# Substitutions in a minibinder against a Hydrogenimonas protein

The starting design is a 64-residue minibinder with no reliably modelled position on its target, an ABC-type transport auxiliary lipoprotein component domain-containing protein from Hydrogenimonas. All structures and binding effects described here are computed, and none is measured.

Target, possibly one domain of the protein: MAAIFSVSLLFFAGCAQKPEAVIRIDPFVPNPAVLQKSGMIILDGVVDARRDKRVVGRIVKGGKTVTTVYSDQALDEWFADALKKALEVEGCRVVTGVNDNKRVANIKVEINSLEATLDRSRLTGENLTAEASATLTIEQGNKKITKRVSLIQSKWVPPFAGEDEIKEYLQETLAGLIDEIRENIDIYRF

Starting design: HAKLLGREELPKDGALIKIELFLLDDGSLQVKIYDSKLKVSITITVSREGDVAVVITEEKEVTQ

Computed backbone of the complex, before any changes:
């Protein structure tokens, strides 16, 4: 039945499913701070280190990707702005230039992954998974520390879920990642 | 406080790999890995914040 494997072509020709979707991650909105903290860090930069910087999600069925979900925004700029907002809400001064005081932590961020996968073949259990991760390089005084922070979460969504649910879950996961990174930076503020 | 749950030492290719598993006071699990040849310490902390799994991996060079 060689004609059955041509079904992938027939499937695309006869299916209403779009093979590509585009989403846009909303600007980060930090939670109001309860306590104000003093101190300063240098945010030396954010680099988007993902292999494909446009892909943020997939919808799969039967082990095959039926929709690839893209974002066309500069995620490095989004991330830098989000992290700055999260730190400044707590009173942390974030600088982006050269600073002569070596006791002020210098922080570089590499974005390693951001992807959500929706499995439409999975009718029960958790069928939407999102992962976001970044690597922090922290230099303060004579110390250099590398930390990788990863968040992984999953949930069940109904069978009609699509890129809108992927967008929402990615934003939730990204917000969690920003908060975890802020917590891991807080101990280095000077 | 950290409670040591287990420790293994694995000789491999002229190196000693030391692996320690801890339970932290907040319920997090922590794995510390030390490679005696590379002089590197890796700490992996797995925690739960609500329904979210959080994994933090820290790598340090160990001076000795």
């Amino acid at each position: 039945m060689a004609a059955i494997f041509s079904v992938s072509l027939l499937f695309f020709a006869g299916c209403a499913q779009k093979p590509e979707a585009v989403i846009r991650i909303d600007p980060f909105v930090p939670n109001p701070a309860v306590l104000q903290k003093s101190g300063m860090i240098i945010l030396d930069g954010v680099v988007d280190a993902r292999r494909d910087k446009r892909v943020v999600g997939r919808i799969v069925k039967g082990g095959k990707t039926v929709t690839t979900v893209y974002s066309d925004q500069a995620l490095d700029e989004w991330f830098a702005d989000a992290l700055k907002k999260a730190l400044e809400v707590e009173g942390c001064r974030v600088v982006t230039g050269v600073n002569d005081n070596k006791r002020v932590a210098n922080i570089k961020v590499e974005i390693n992954s951001l992807e959500a996968t929706l499995d439409r073949s999975r009718l029960t259990g958790e069928n939407l998974t999102a992962e976001a991760s970044a690597t922090l390089t922290i230099e303060q005084g004579n110390k250099k520390i590398t930390k990788r922070v990863s968040l992984i979460q999953s949930k069940w969504v109904p069978p009609f879920a699509g890129e809108d649910e992927i967008k929402e879950y990615l934003q939730e996961t990204l917000a969690g990642l920003i908060d975890e990174i802020r917590e891991n930076i807080d101990i280095y503020r000077f | 406080h950290a409670k040591l749950l287990g420790r293994e030492e694995l000789p491999k290719d002229g190196a000693l790999i030391k692996i320690e598993l801890f339970l932290l006071d907040d319920g997090s699990l922590q794995v510390k890995i030390y490679d005696s040849k590379l002089k590197v310490s890796i700490t992996i902390t797995v925690s739960r914040e609500g329904d979210v799994a959080v994994v933090i991996t820290e790598e340090k060079e160990v001076t000795q």

Each trial makes substitutions in the working design, the best binder so far, and is compared with it.

## Trial 1: V54->W, V55->Y, T57->Y

Q: Do V54->W, V55->Y and T57->Y make a better or a worse predicted binder?

A: A worse one. All three put large aromatic rings on the binder's fifth strand. Neither version settles on the target, so no contact explains the decline.

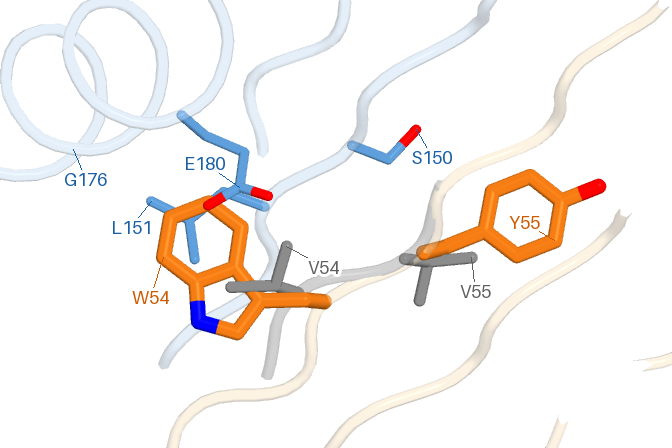
V54->W and V55->Y near target S150, L151, G176 and E180, with old side chains gray, new ones orange and target residues blue. Here and below, any dashes link polar atoms that lie close in one sampled model; the text counts only contacts that most of the models share.

## Trial 2: V54->N, V55->Y, E58->L

Q: Would V54->N, V55->Y and E58->L change how the binder is expected to hold the target?

A: Yes, it holds more weakly in the prediction. The fifth strand loses two valines, which favor strand geometry, and a negative charge. Placement remains uncertain. Tyrosine at 55 recurs from trial 1, but has company both times and cannot be singled out.

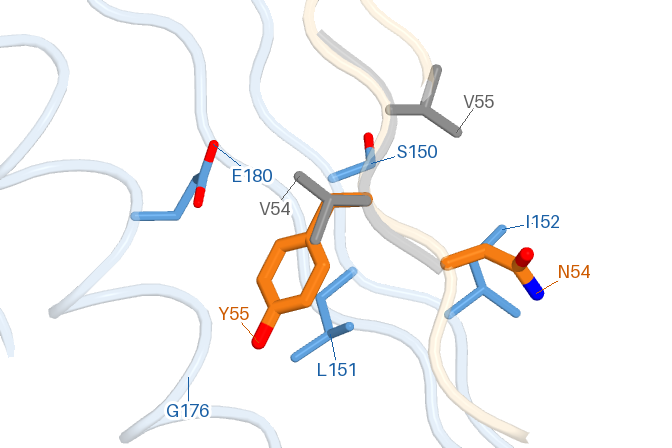
V55->Y and V54->N near target S150, L151, I152, G176 and E180.

## Trial 3: V52->Q, A53->M, T57->Q

Q: Which is predicted to bind more tightly, the variant with V52->Q, A53->M and T57->Q or the working design?

A: Neither; they look equivalent. Longer, more flexible side chains along the same strand still yield no dependable docking arrangement.

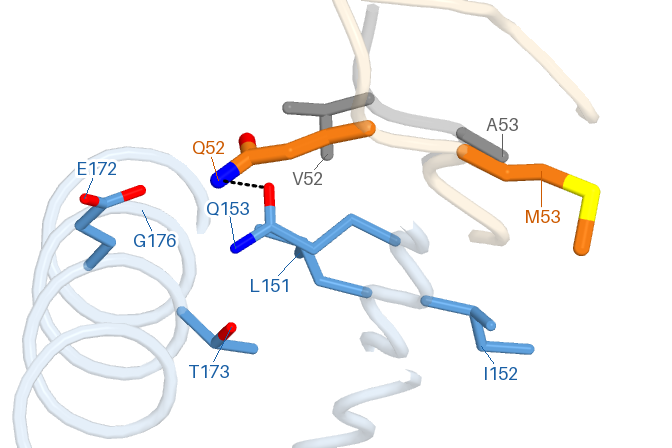
V52->Q and A53->M near target L151, I152, Q153, E172, T173 and G176.

## Trial 4: V55->I

Q: What does V55->I do to predicted affinity?

A: It leaves it about where it is. Isoleucine keeps valine's branched, hydrophobic character and adds one carbon, which alone does not settle the binder on the target.

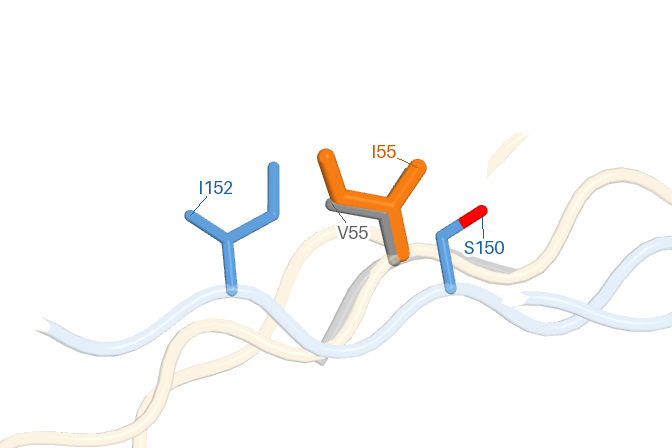
V55->I near target S150 and I152.

## Trial 5: Q64->N

Q: Is the Q64->N variant a stronger binder in the model?

A: No, it does about as well. The substitution shortens an amide side chain in the binder's terminal loop, and the complex stays ill-defined.

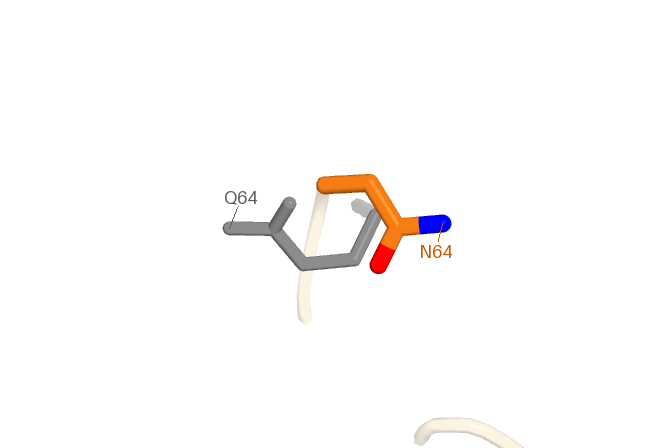
Q64->N, with the old binder laid onto the new pose and no target residue near enough to draw.

## Trial 6: A53->F

Q: Does A53->F help or hurt predicted binding?

A: Neither. Phenylalanine offers much more hydrophobic surface than alanine, but the fifth strand still finds no clear site. The starting sequence remains the working design.

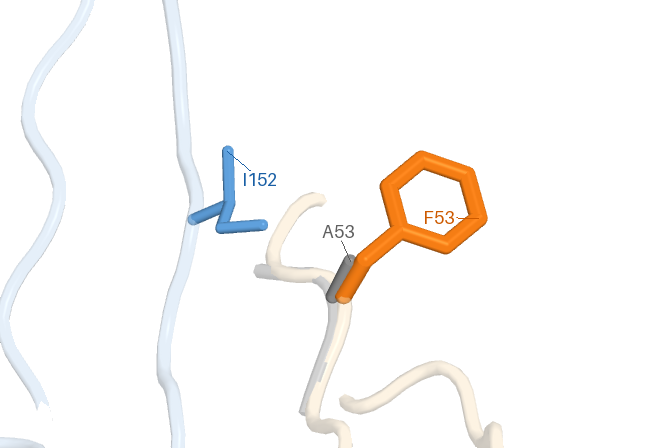
A53->F near target I152.

## Trial 7: I56->L

Q: How would you judge I56->L: a better or a worse predicted binder?

A: A far better one, and it becomes the working design. The binder now has a defined position, with the backbone of its L56 hydrogen-bonded to the backbone of target S150. Binder V52, E58 and V62 pair likewise with target S154, R148 and K144, so the fifth strand runs antiparallel to a target strand.

Either isomer can make a backbone bond, so the contact does not explain leucine's advantage. Moving the side-chain branch away from the backbone may subtly change how the strand sits.

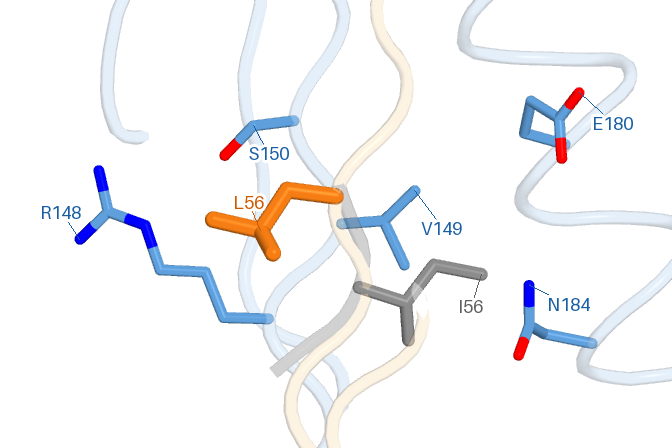
I56->L near target R148, V149, S150, E180 and N184.

## Trial 8: A53->Q, E58->Y, V62->Q

Q: Would A53->Q, E58->Y and V62->Q make any difference to modelled binding?

A: Yes, it becomes far weaker. Binder A53 only grazes target L151, I152 and Q153, whereas glutamine rests against L151 and Q153 and hydrogen-bonds to the latter. Binder positions 58 and 62 keep their backbone bonds, but Q62 loses valine's packing against target K144 and I145.

Elsewhere, binder V55 reaches target L151, binder E61 forms a salt bridge with target K143, and binder Q64 pairs its backbone with target N142. Added contacts evidently need not improve a design. The lost valine packing may matter, though no substitution is isolated.

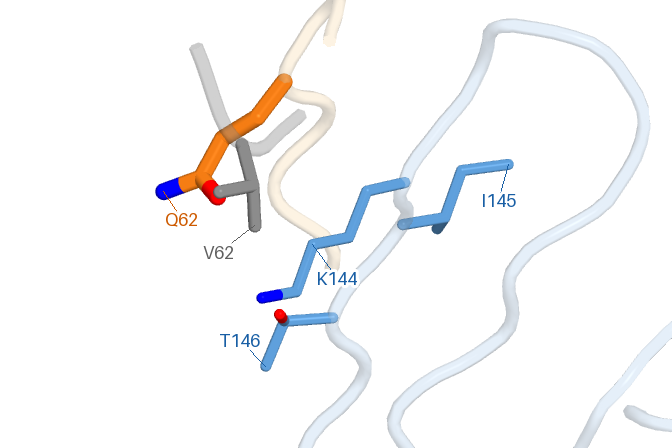
V62->Q near target K144, I145 and T146.

## Trial 9: T57->V

Q: Compare the T57->V variant with the working design: which is predicted to bind more tightly?

A: The working design, by a wide margin. Binder T57 only brushes target R148, V149 and N184, yet with valine the complex loses its defined arrangement. The two side chains have nearly the same shape, with a methyl replacing the hydroxyl. Polarity may therefore matter here, although no hydrogen bond to the target accounts for it.

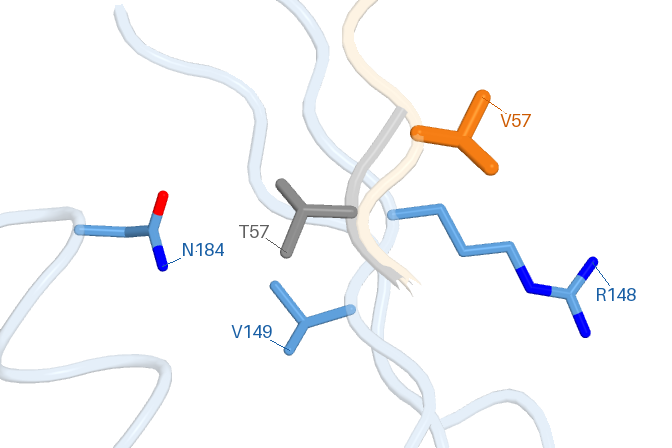
T57->V near target R148, V149 and N184.

## Trial 10: D51->H, A53->K, E59->D

Q: What do D51->H, A53->K and E59->D do to expected affinity?

A: They reduce it greatly. Binder H51 lies against target K155 as aspartate does, while binder K53 and V55 gain packing on target L151, K53 also on Q153. Binder D59 keeps the salt bridge with target K147 but, one carbon shorter than glutamate, no longer reaches target I145. Binder V62 loses I145 too.

As in trial 8, reduced packing on that hydrophobic residue accompanies a decline. This suggests a cause without separating the three substitutions.

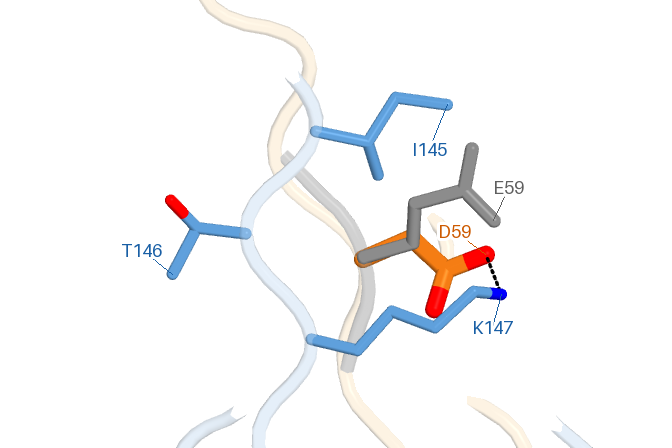
E59->D near target I145, T146 and K147.

## Trial 11: V52->I, L56->T, E61->L

Q: Do V52->I, L56->T and E61->L give a stronger predicted binder?

A: No, a far weaker one. In the working design, binder V52 and L56 pair with the backbone of target S154 and S150, and binder E61 leans on target I145. The variant cannot be placed reliably. Given trial 7, position 56 is a plausible contributor, but either of the others could be responsible.

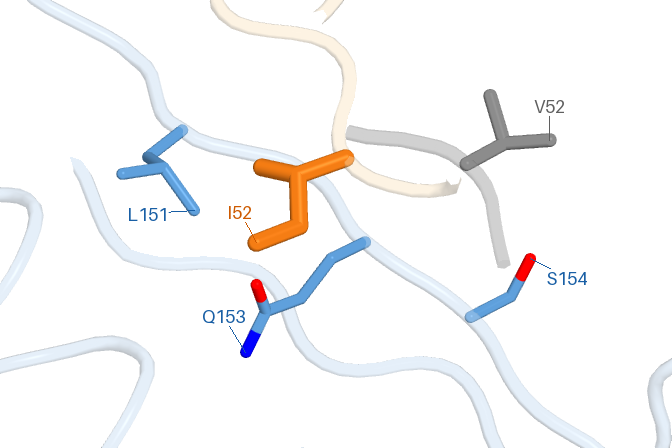
V52->I near target L151, Q153 and S154.

## Trial 12: E61->F

Q: In the model, does E61->F help or hurt?

A: It hurts. Binder E61 packs against target I145, whereas phenylalanine only skims target K144, I145 and T146. The salt bridge between binder E59 and target K147 also disappears. A flexible, acidic side chain probably suits this lysine-rich stretch better than a rigid ring, even beside an isoleucine.

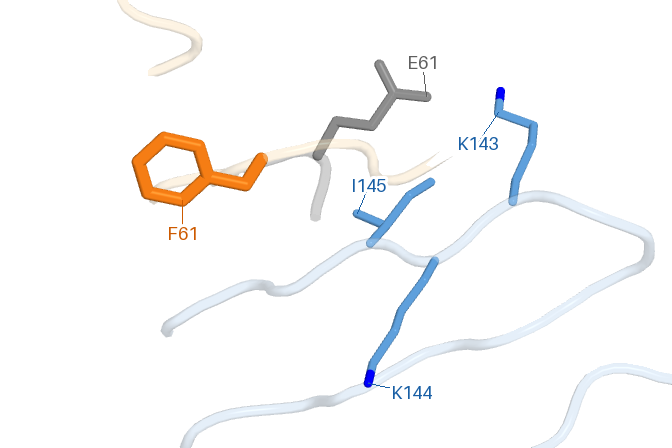
E61->F near target K143, K144 and I145.

## Trial 13: D51->N

Q: Does D51->N turn this into a better or a worse predicted binder?

A: Neither; it stays comparable, and the working design is unchanged. Both side chains rest against target K155. Asparagine keeps aspartate's size without its charge, so that charge seems dispensable.

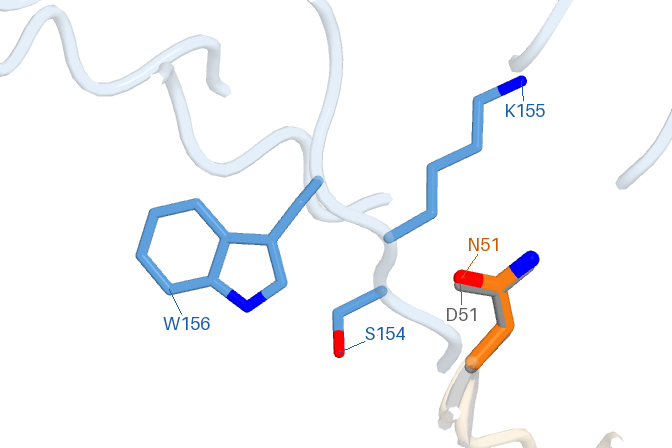
D51->N near target S154, K155 and W156.

## Trial 14: E20->K

Q: Would E20->K leave the binder gripping the target any differently?

A: Essentially no differently, by prediction. Position 20 is on the binder's second strand and makes no lasting target contact with either residue, which probably explains why reversing its charge is tolerated. The substitution is not carried forward.

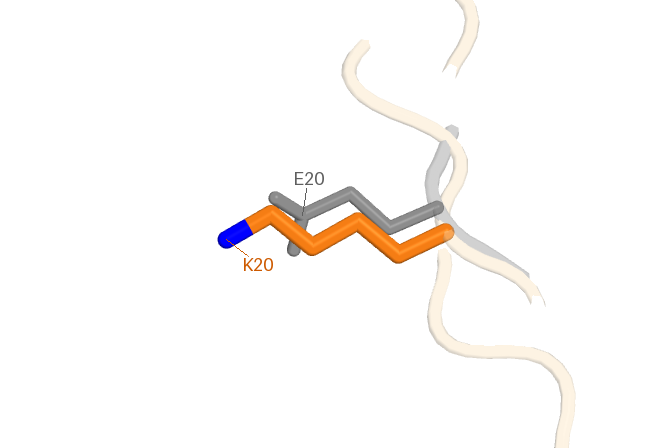
E20->K, with no target residue near enough to draw.

## Trial 15: E58->K, E59->R, E61->Q

Q: Between the working design and the variant with E58->K, E59->R and E61->Q, which is expected to bind more tightly?

A: The working design, by far. Its E58 pairs with the backbone of target R148, its E59 forms the salt bridge with target K147, and its E59 and E61 both cover target I145. The variant has no dependable position. Replacing three acids with two bases and an amide probably creates repulsion from this positively charged stretch, though the individual effects are unknown.

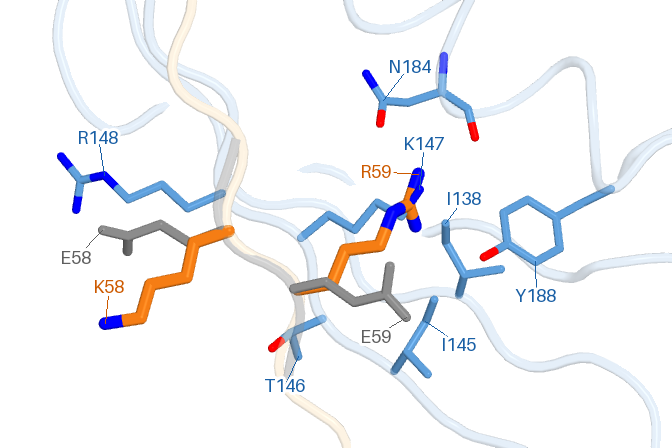
E58->K and E59->R near target I145, T146, K147 and R148, with the variant laid onto the earlier design's pose.

## Trial 16: A53->R, V55->I, L56->I

Q: What do A53->R, V55->I and L56->I do to predicted affinity?

A: They raise it, and all three are carried forward. Where alanine makes only glancing contact, binder R53 packs against target L151 and Q153 and hydrogen-bonds to Q153. Binder I55 keeps valine's contact with target E180 and adds L151. Position 56 returns to its original isoleucine and retains the backbone bond with target S150, so leucine is not essential.

This sequence differs from the trial 4 variant only by R53. That variant performs like the start, so arginine appears decisive when I55 and I56 are present. Its long chain can lie against a hydrophobic residue while its tip reaches a polar partner.

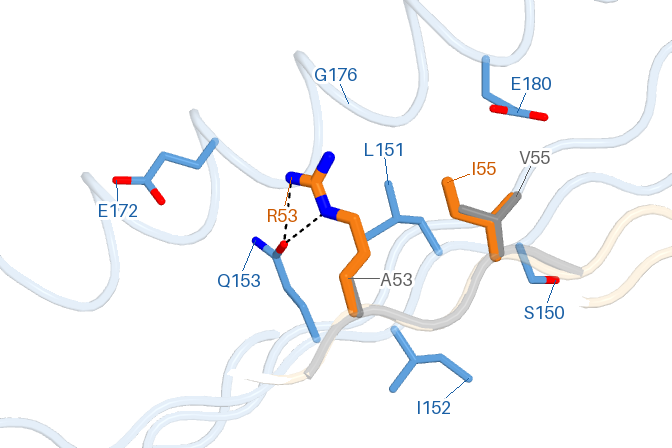
A53->R and V55->I near target L151, Q153, E172 and E180.

## What the target wants from a binder

The best design overall comes from trial 16. It differs from the start by A53->R and V55->I, has a well-defined modelled interface, and is predicted to bind far better.

Final design: HAKLLGREELPKDGALIKIELFLLDDGSLQVKIYDSKLKVSITITVSREGDVRVIITEEKEVTQ

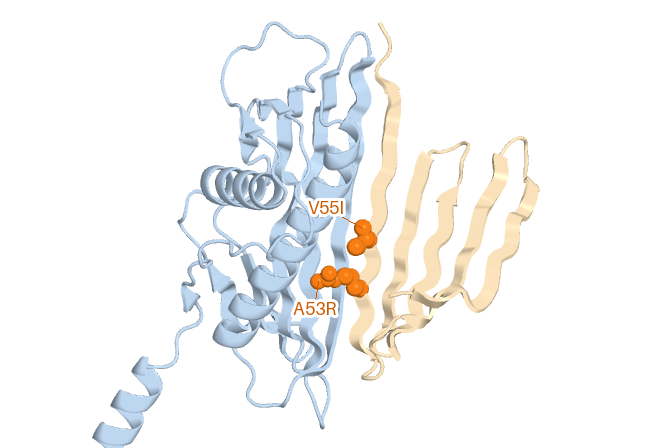
The whole final complex, with the target pale blue, the binder pale orange and side chains that differ from the start as orange spheres.

The predictions favor a binder strand that extends the target's sheet. Binder V52, V54, I56, E58, K60 and V62 pair their backbones with target S154, I152, S150, R148, T146 and K144, respectively. Position 56 accommodates leucine or isoleucine, depending on its neighbors.

Between these, the predictions favor arginine at binder 53 against target L151 and Q153, together with isoleucine at 55 against target L151 and E180. Length alone seems insufficient at 53, since methionine and phenylalanine bring no gain, and glutamine and lysine appear only in poorer combinations. Glutamates at binder 59 and 61 suit target I145 and the lysines around it, with E59 bridging to K147. Threonine is preferred at binder 57, while the charges at binder 20 and 51 matter little.

The clearest things to avoid are valine at binder 57 and phenylalanine at 61. Combined substitutions also argue, less directly, against crowding the strand with aromatic rings, giving up packing on target I145, or placing positive charges opposite target K147 and R148.